The target was small ribosomal subunit protein bS6.

Target sequence: MLREYDFTIITKGDLVESEHHKVLQGYENLMTIKGGEILKRDDWGSKRLAYPIGKSFRGNYVNYDFVGAPDSVAEMERLMRIDDNVLRYLVVRMDEESDGAIDVSARKAELAKQDREAKEAEMKRRKE

Starting minibinder sequence: SKRVFPARFEPYRARIEVDLDTGEVTVLDAITGPEPEELPMSPEVVDADGNRRRVEFLLVVEAR

Co-folded model of the target and the binder:
């Protein structure tokens, strides 16, 4: 069912910021379909490639920790294979949770509840 | 102890073996392609106890 992945995407280093954002947004949308969620995104910036890929001597690295359906990952991989703006990617299944699926909806609901309670407590202290 | 993680690096599949005591990473599959590649990778993996650990390795594609 849902699984947790470490996902690194390397895009062309010469993409202007708006194009880079659009590329990432497309894959982020796919990560969140079917109950998926991005748990963490780290922008690692531009890195020099020891060997160029095509005409690209630099790649922009972005790393995600996300929970998603295997079908969503398969679709992301299919699109990345034909996306001229993606130089390379790496998907590692990092989750061994077992014989059972991760209940992402329950975890997301608990985190959202904790966030609401923290904000309410903070606002209450400020009024008091 | 050492643990193997499936990884996908299109068009290749690889297995990475992580020594969870040292953080050492070994790519268990030889990867060859038309041009050489060396790509630093830093995936996060989960150990048997559920603890997250970021490791670093160089993904190498050897030229044919």

Every structure and binding effect described here was computed, not measured.

## Step 1: M41A

The binder's Met41, on strand 4, rested against the target's Leu90. Here is what M41A did to this binder: it sharply lowered predicted affinity. No reliable bound arrangement emerged. Trimming methionine to a methyl group, with nothing to compensate, probably removed useful hydrophobic contact. The starting sequence remained the working design.

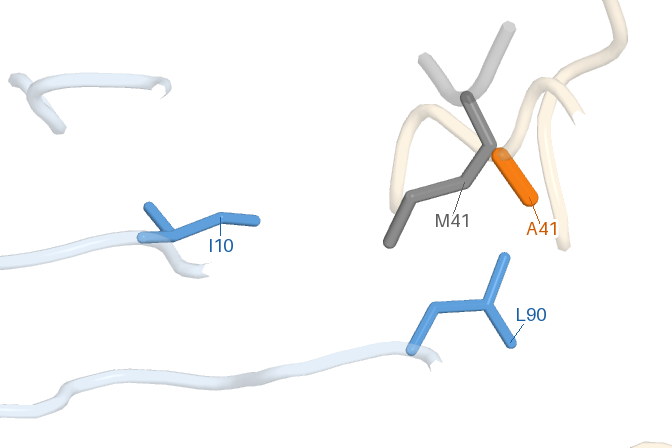
M41A on the earlier pose near target Ile10 and Leu90, with the old side chain gray, the new one orange and target residues blue. Each close-up shows one of several predicted models, with close polar atoms joined by dashes; some don't hold up in repeat predictions, and the text doesn't count them.

## Step 2: R52K

On binder strand 5, Arg52 formed a salt bridge with target Asp65. As a result of R52K, predicted affinity fell steeply, and the swap was dropped. The binder's placement became uncertain. Lysine kept the positive charge, so arginine's longer reach or richer hydrogen bonding may have mattered.

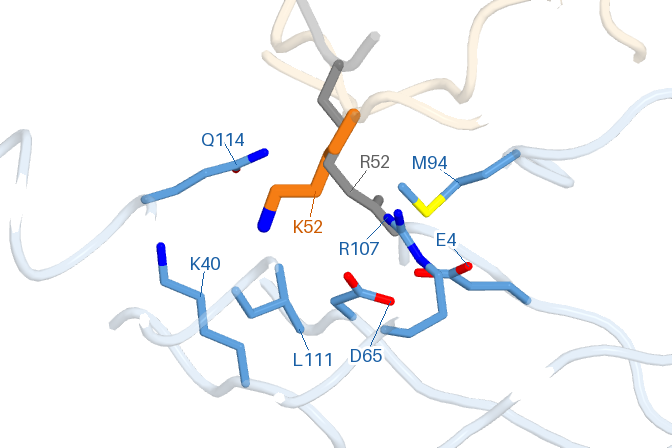
R52K, with target residues including Lys40, Asp65 and Gln114.

## Step 3: P11D

Pro11 sat in a binder loop and made no lasting contact with the target. Variant P11D, assessed against bS6, showed a large gain in predicted affinity and became the working design.

The new Asp11 formed a salt bridge with Arg81 on a target helix. Binder Glu10 turned from that arginine to target Arg88 and traded its packing against target Tyr89 for a backbone hydrogen bond, while binder Ala7 settled against target Val92. The added charge pairing likely helped, and removing proline may also have let the loop adjust.

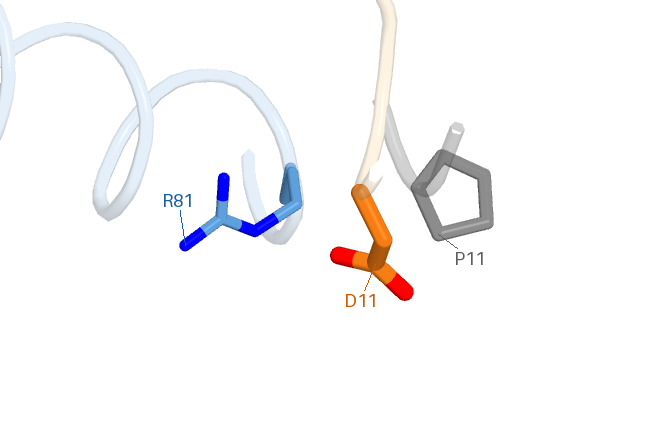
P11D beside target Arg81.

## Step 4: F5L/E10G/D11Y/E37Q

Binder Phe5 lay against target Met94. The binder's Glu10 and Glu37 paired with target Arg88, and its Asp11 with target Arg81. Together, these swaps greatly lowered predicted affinity and were discarded.

The binder docked differently: its Tyr11 met target Trp44 and Lys47, its Gly10 grazed that tryptophan, and its Leu5 and Gln37 had no stable partners. Losing the acids that faced the arginines plausibly caused the move, though no single swap could be blamed.

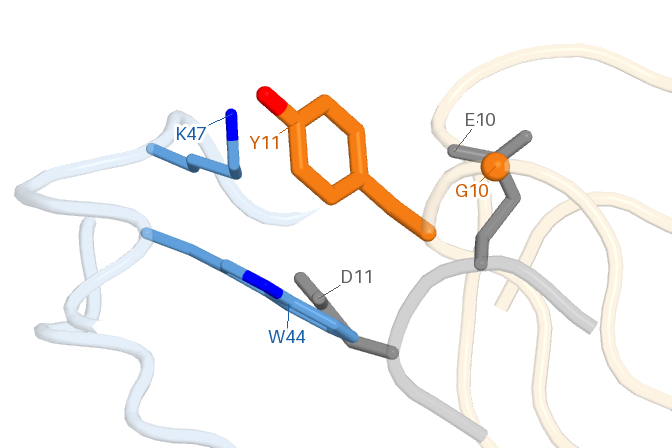
E10G and D11Y near target Trp44 and Lys47, with the old binder overlaid on the new pose.

## Step 5: R3L/V4F/E35R/E37R

Binder Arg3 and Val4 only brushed the target loop around Glu96. The binder's Glu35 had no regular partner, while its Glu37 bridged to target Arg88. As a result of these swaps, predicted affinity dropped heavily, and the working design stood. No convincing complex formed. Repulsion between binder Arg37 and target Arg88 was one possible cause among the changes.

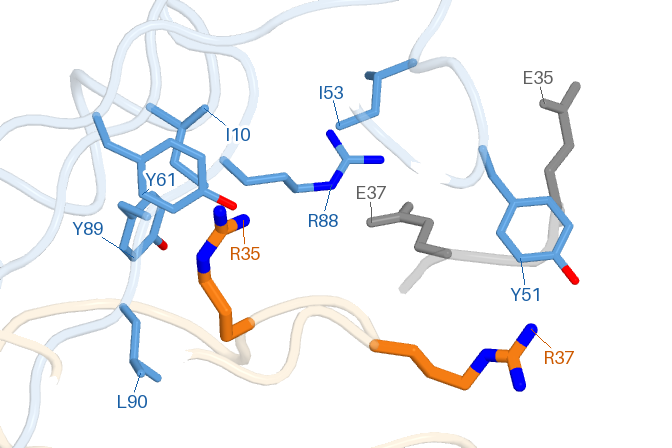
E35R and E37R on the earlier pose, near target Tyr51, Tyr61 and Arg88.

## Step 6: E10G

The binder's loop residue Glu10 leaned on target Arg88, paired with its charge and made a backbone hydrogen bond to target Tyr89. Variant E10G showed a large loss in predicted affinity and was set aside. It could not be placed with confidence. In this background, losing the salt bridge and loosening the loop probably cost too much.

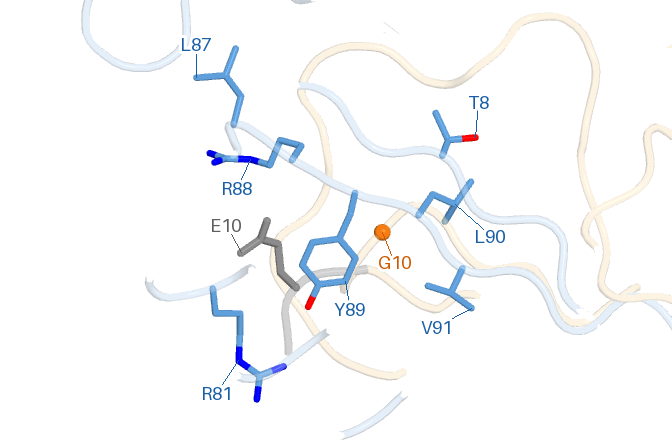
E10G on the earlier pose, near target Arg81, Arg88 and Tyr89.

## Step 7: E44G

On binder strand 4, Glu44 touched target Met94, hydrogen bonded through its backbone to target Asp6, and sat near the like charge of target Asp65. Here is what E44G did: it lowered predicted affinity greatly, so Glu44 stayed. The variant had no well-defined binding mode. Glycine is a poor strand former, and its flexibility may have outweighed any relief from repulsion.

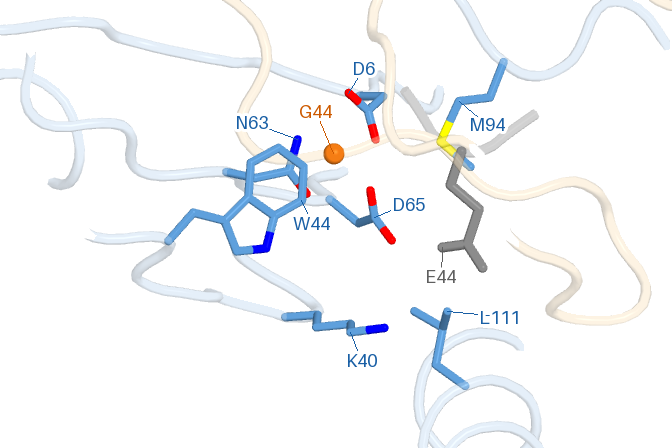
E44G on the earlier pose, near target Asp6, Asp65 and Met94.

## Step 8: E10G/L39H/M41A/P43L

Binder Glu10 and Leu39 both contacted target Arg88. Further along strand 4, the binder's Met41 met target Leu90 and its Pro43 met target Asp6. As a result of these swaps, predicted affinity increased, and the variant became the working design.

Binder His39 lay against target Ile10 and hydrogen bonded to target Tyr61, while binder Leu43 reached across the target's Asp6, Val92 and Met94. Binder Gly10 made a backbone-to-backbone hydrogen bond with target Tyr89, and binder Ala41 only skimmed target Trp44 and Leu90. Elsewhere, the binder's Arg3 and Phe5 gained contacts, while its Pro40 and Glu44 lost backbone hydrogen bonds.

E10G and M41A had each been very costly alone. The new contacts at binder positions 39 and 43 may have compensated, but neither swap was tested separately. A swap's effect evidently depended on the sequence around it.

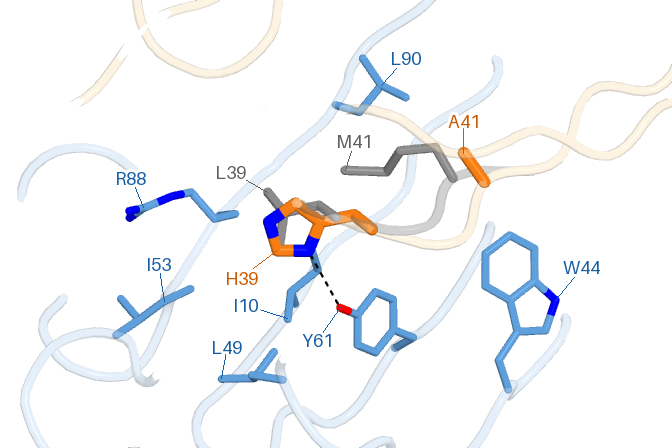
L39H and M41A, with target residues including Ile10, Trp44, Tyr61 and Leu90.

## Step 9: A7R

Ala7, on binder strand 1, nestled against target Val92. Variant A7R showed a severe loss in predicted affinity and was not kept. No dependable pose was found. The binder's backbone paired with a target strand here, probably leaving little room for a long, charged side chain.

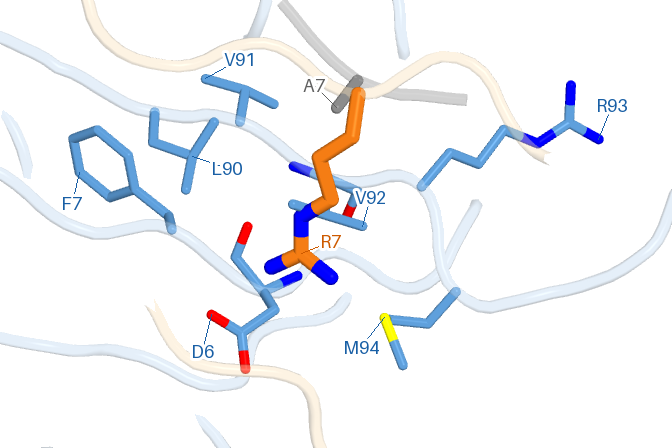
A7R on the earlier pose, near target Leu90, Val92 and Met94.

## Step 10: R8V/F9L/E35W/P36L

Binder Arg8 bridged to target Glu77 and paired backbones with target Val91, while binder Phe9 covered target Arg88 and Leu90. The binder's Pro36 and, faintly, Glu35 touched target Tyr51. This combination lowered predicted affinity sharply and was rejected. The complex was left unresolved, perhaps because a salt bridge and aromatic packing were removed together.

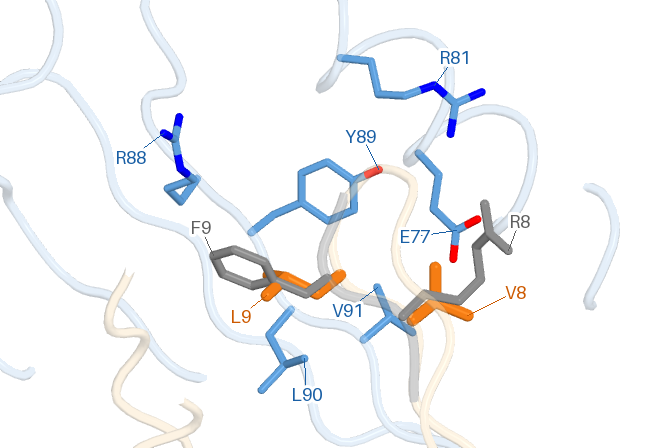
R8V and F9L, with target residues including Glu77, Arg88 and Leu90.

## Step 11: F9A

The ring of binder Phe9, on strand 1, lay over target Arg88 and Leu90. As a result of F9A, predicted affinity decreased greatly, and phenylalanine was retained. The variant found no clear position on the target. Alanine was probably too small to cover the leucine and the arginine's hydrocarbon stem.

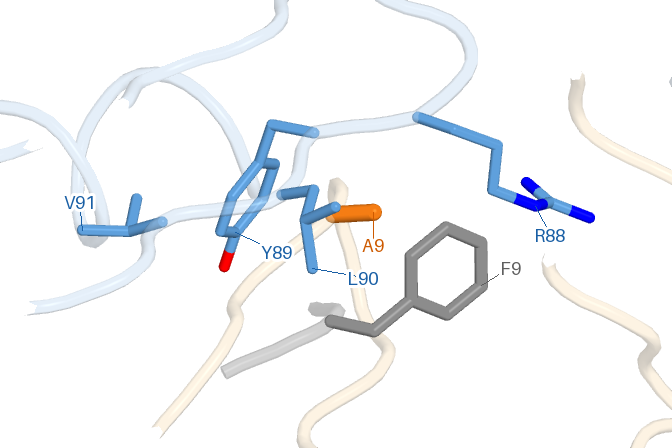
F9A on the earlier pose, near target Arg88 and Leu90.

## Step 12: R8K/E37L/A41L/R52E

Binder Arg8 and Glu37 bridged to target Glu77 and Arg88, respectively. Binder Ala41 lightly touched target Trp44 and Leu90, and binder Arg52 now lay along target Leu111 and Gln114, hydrogen bonding to the latter. This variant showed a large loss in predicted affinity and went no further. Its docking was too uncertain to read, although removing one charge and reversing another could have contributed.

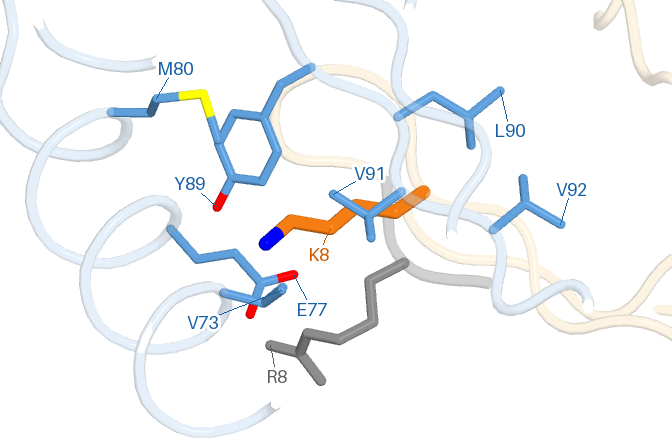
R8K on the earlier pose, near target Glu77 and Val91.

## Step 13: R3H/F9W/E37Q/P40L

Binder Arg3 held the target's Glu96 and the backbone of its Met94. Binder Phe9 and Glu37 both engaged target Arg88, and binder Pro40 rested on target Lys47 and Tyr61. Here is what these swaps did: they cut predicted affinity steeply, leaving the working design unchanged.

The binder adopted another orientation. Its His3 met target Tyr51, its Trp9 lay on target Asp6, Val92 and Met94, its Gln37 grazed target Glu96, and its Leu40 paired backbones with target Arg93. Lost salt bridges or the bulkier ring may have disfavored the earlier arrangement.

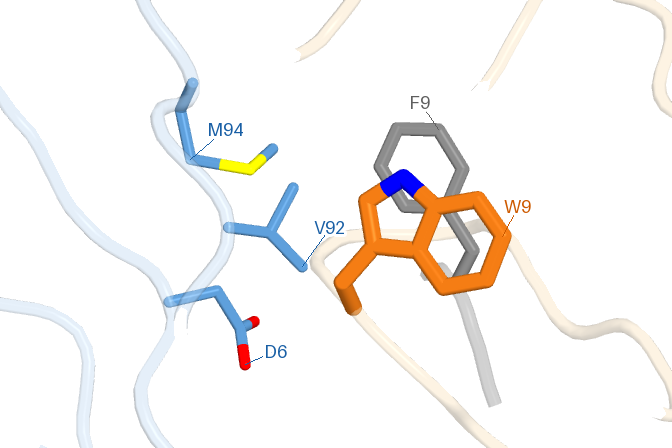
F9W near target Asp6, Val92 and Met94, with the old binder overlaid on the new pose.

## Step 14: R8I/E35H/E38L/G50Q

Binder Arg8 paired with target Glu77 but also sat near the positive target Arg81. The binder's Glu35 brushed target Tyr51, its Glu38 touched target Ala50, and its Gly50 had no consistent partner. As a result of these swaps, predicted affinity fell a long way, and none was kept.

The pose shifted. Binder Ile8 kept the backbone bond to target Val91 and touched target Glu77, but could not pair with its charge. Binder Leu38 met target Tyr51, while binder His35 and Gln50 made little or no contact. The binder's Gly10, Pro36 and His39 all lost interactions, suggesting that the cost spread beyond the swapped sites.

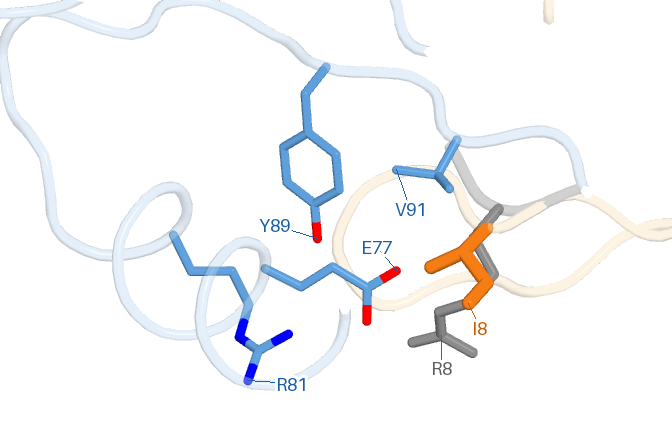
R8I, with target Glu77, Arg81, Tyr89 and Val91.

## Step 15: F9Y

Binder Phe9 sat against target Arg88 and Leu90. Variant F9Y showed essentially no change in predicted affinity, and the working design kept phenylalanine.

Tyrosine preserved the packing and added a hydrogen bond to target Arg88, against which binder Glu37 now also rested. The shared ring probably did most of the work, since a new hydrogen bond may only replace one previously made with water.

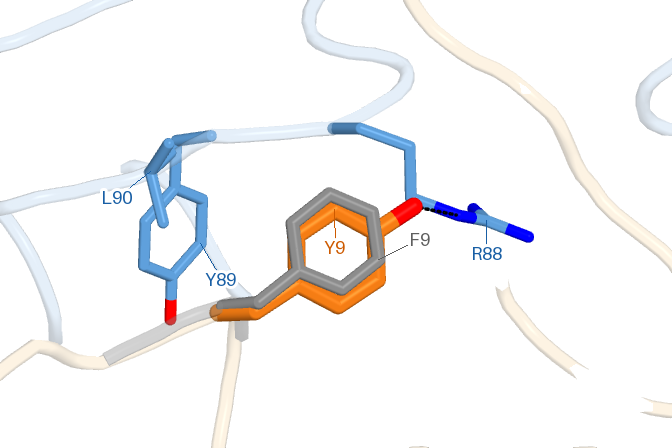
F9Y, with target Arg88, Tyr89 and Leu90.

## Step 16: D11Y/E37Q/H39L/L43I

Binder Asp11 and Glu37 bridged to target Arg81 and Arg88, respectively. Binder His39 engaged target Ile10 and Tyr61, and binder Leu43 contacted target Asp6, Val92 and Met94. These swaps lowered predicted affinity drastically and were not adopted. No trustworthy complex emerged. Removing the acids was a plausible cause, but could not be separated from the other changes.

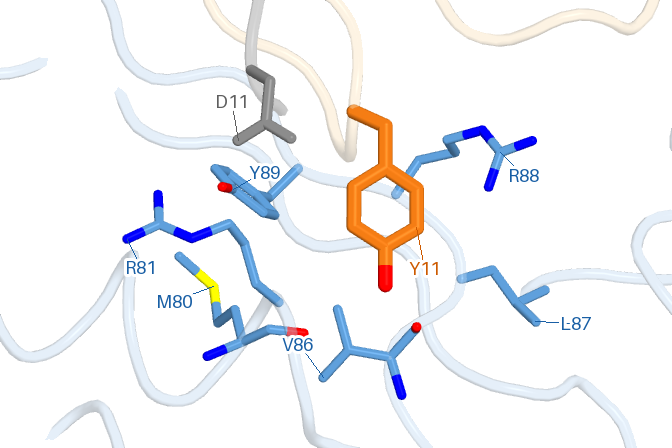
D11Y on the earlier pose, near target Arg81, Arg88 and Tyr89.

## What bS6 wanted from a binder

The best design came from step 8 and carried E10G/P11D/L39H/M41A/P43L. Its interface was modelled with confidence, and its predicted affinity was far above that of the start.

Final sequence: SKRVFPARFGDYRARIEVDLDTGEVTVLDAITGPEPEEHPASLEVVDADGNRRRVEFLLVVEAR

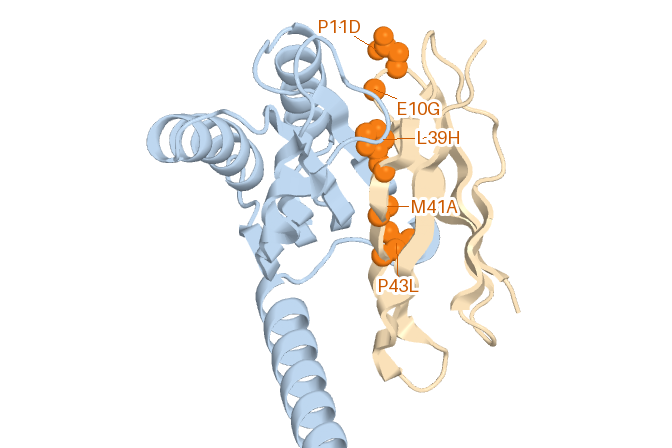
The final complex, with the target pale blue, the binder pale orange and side chains that differ from the start as orange spheres.

The predictions favored a binder that ran alongside an exposed target strand, with binder Pro6, Arg8 and Gly10 pairing backbones with target Arg93, Val91 and Tyr89. Along that stretch of the binder, they preferred a small side chain at position 7 and a phenylalanine or tyrosine ring at 9.

They also favored matched charges: acids at binder positions 11 and 37 for target Arg81 and Arg88, and arginines at 3 and 8 for target Glu96 and Glu77. Of these, only position 11 was tested alone. Binder position 52 did best with arginine. On strand 4, a hydrogen-bonding histidine at 39 and a hydrophobic leucine at 43 were favored as part of a group.

The predictions argued against stripping the acids that faced the target's arginines, putting a long charged residue at binder position 7, removing the ring at 9, or placing glycine at 44. Shrinking position 10 or 41 was tolerated only alongside the other swaps of step 8.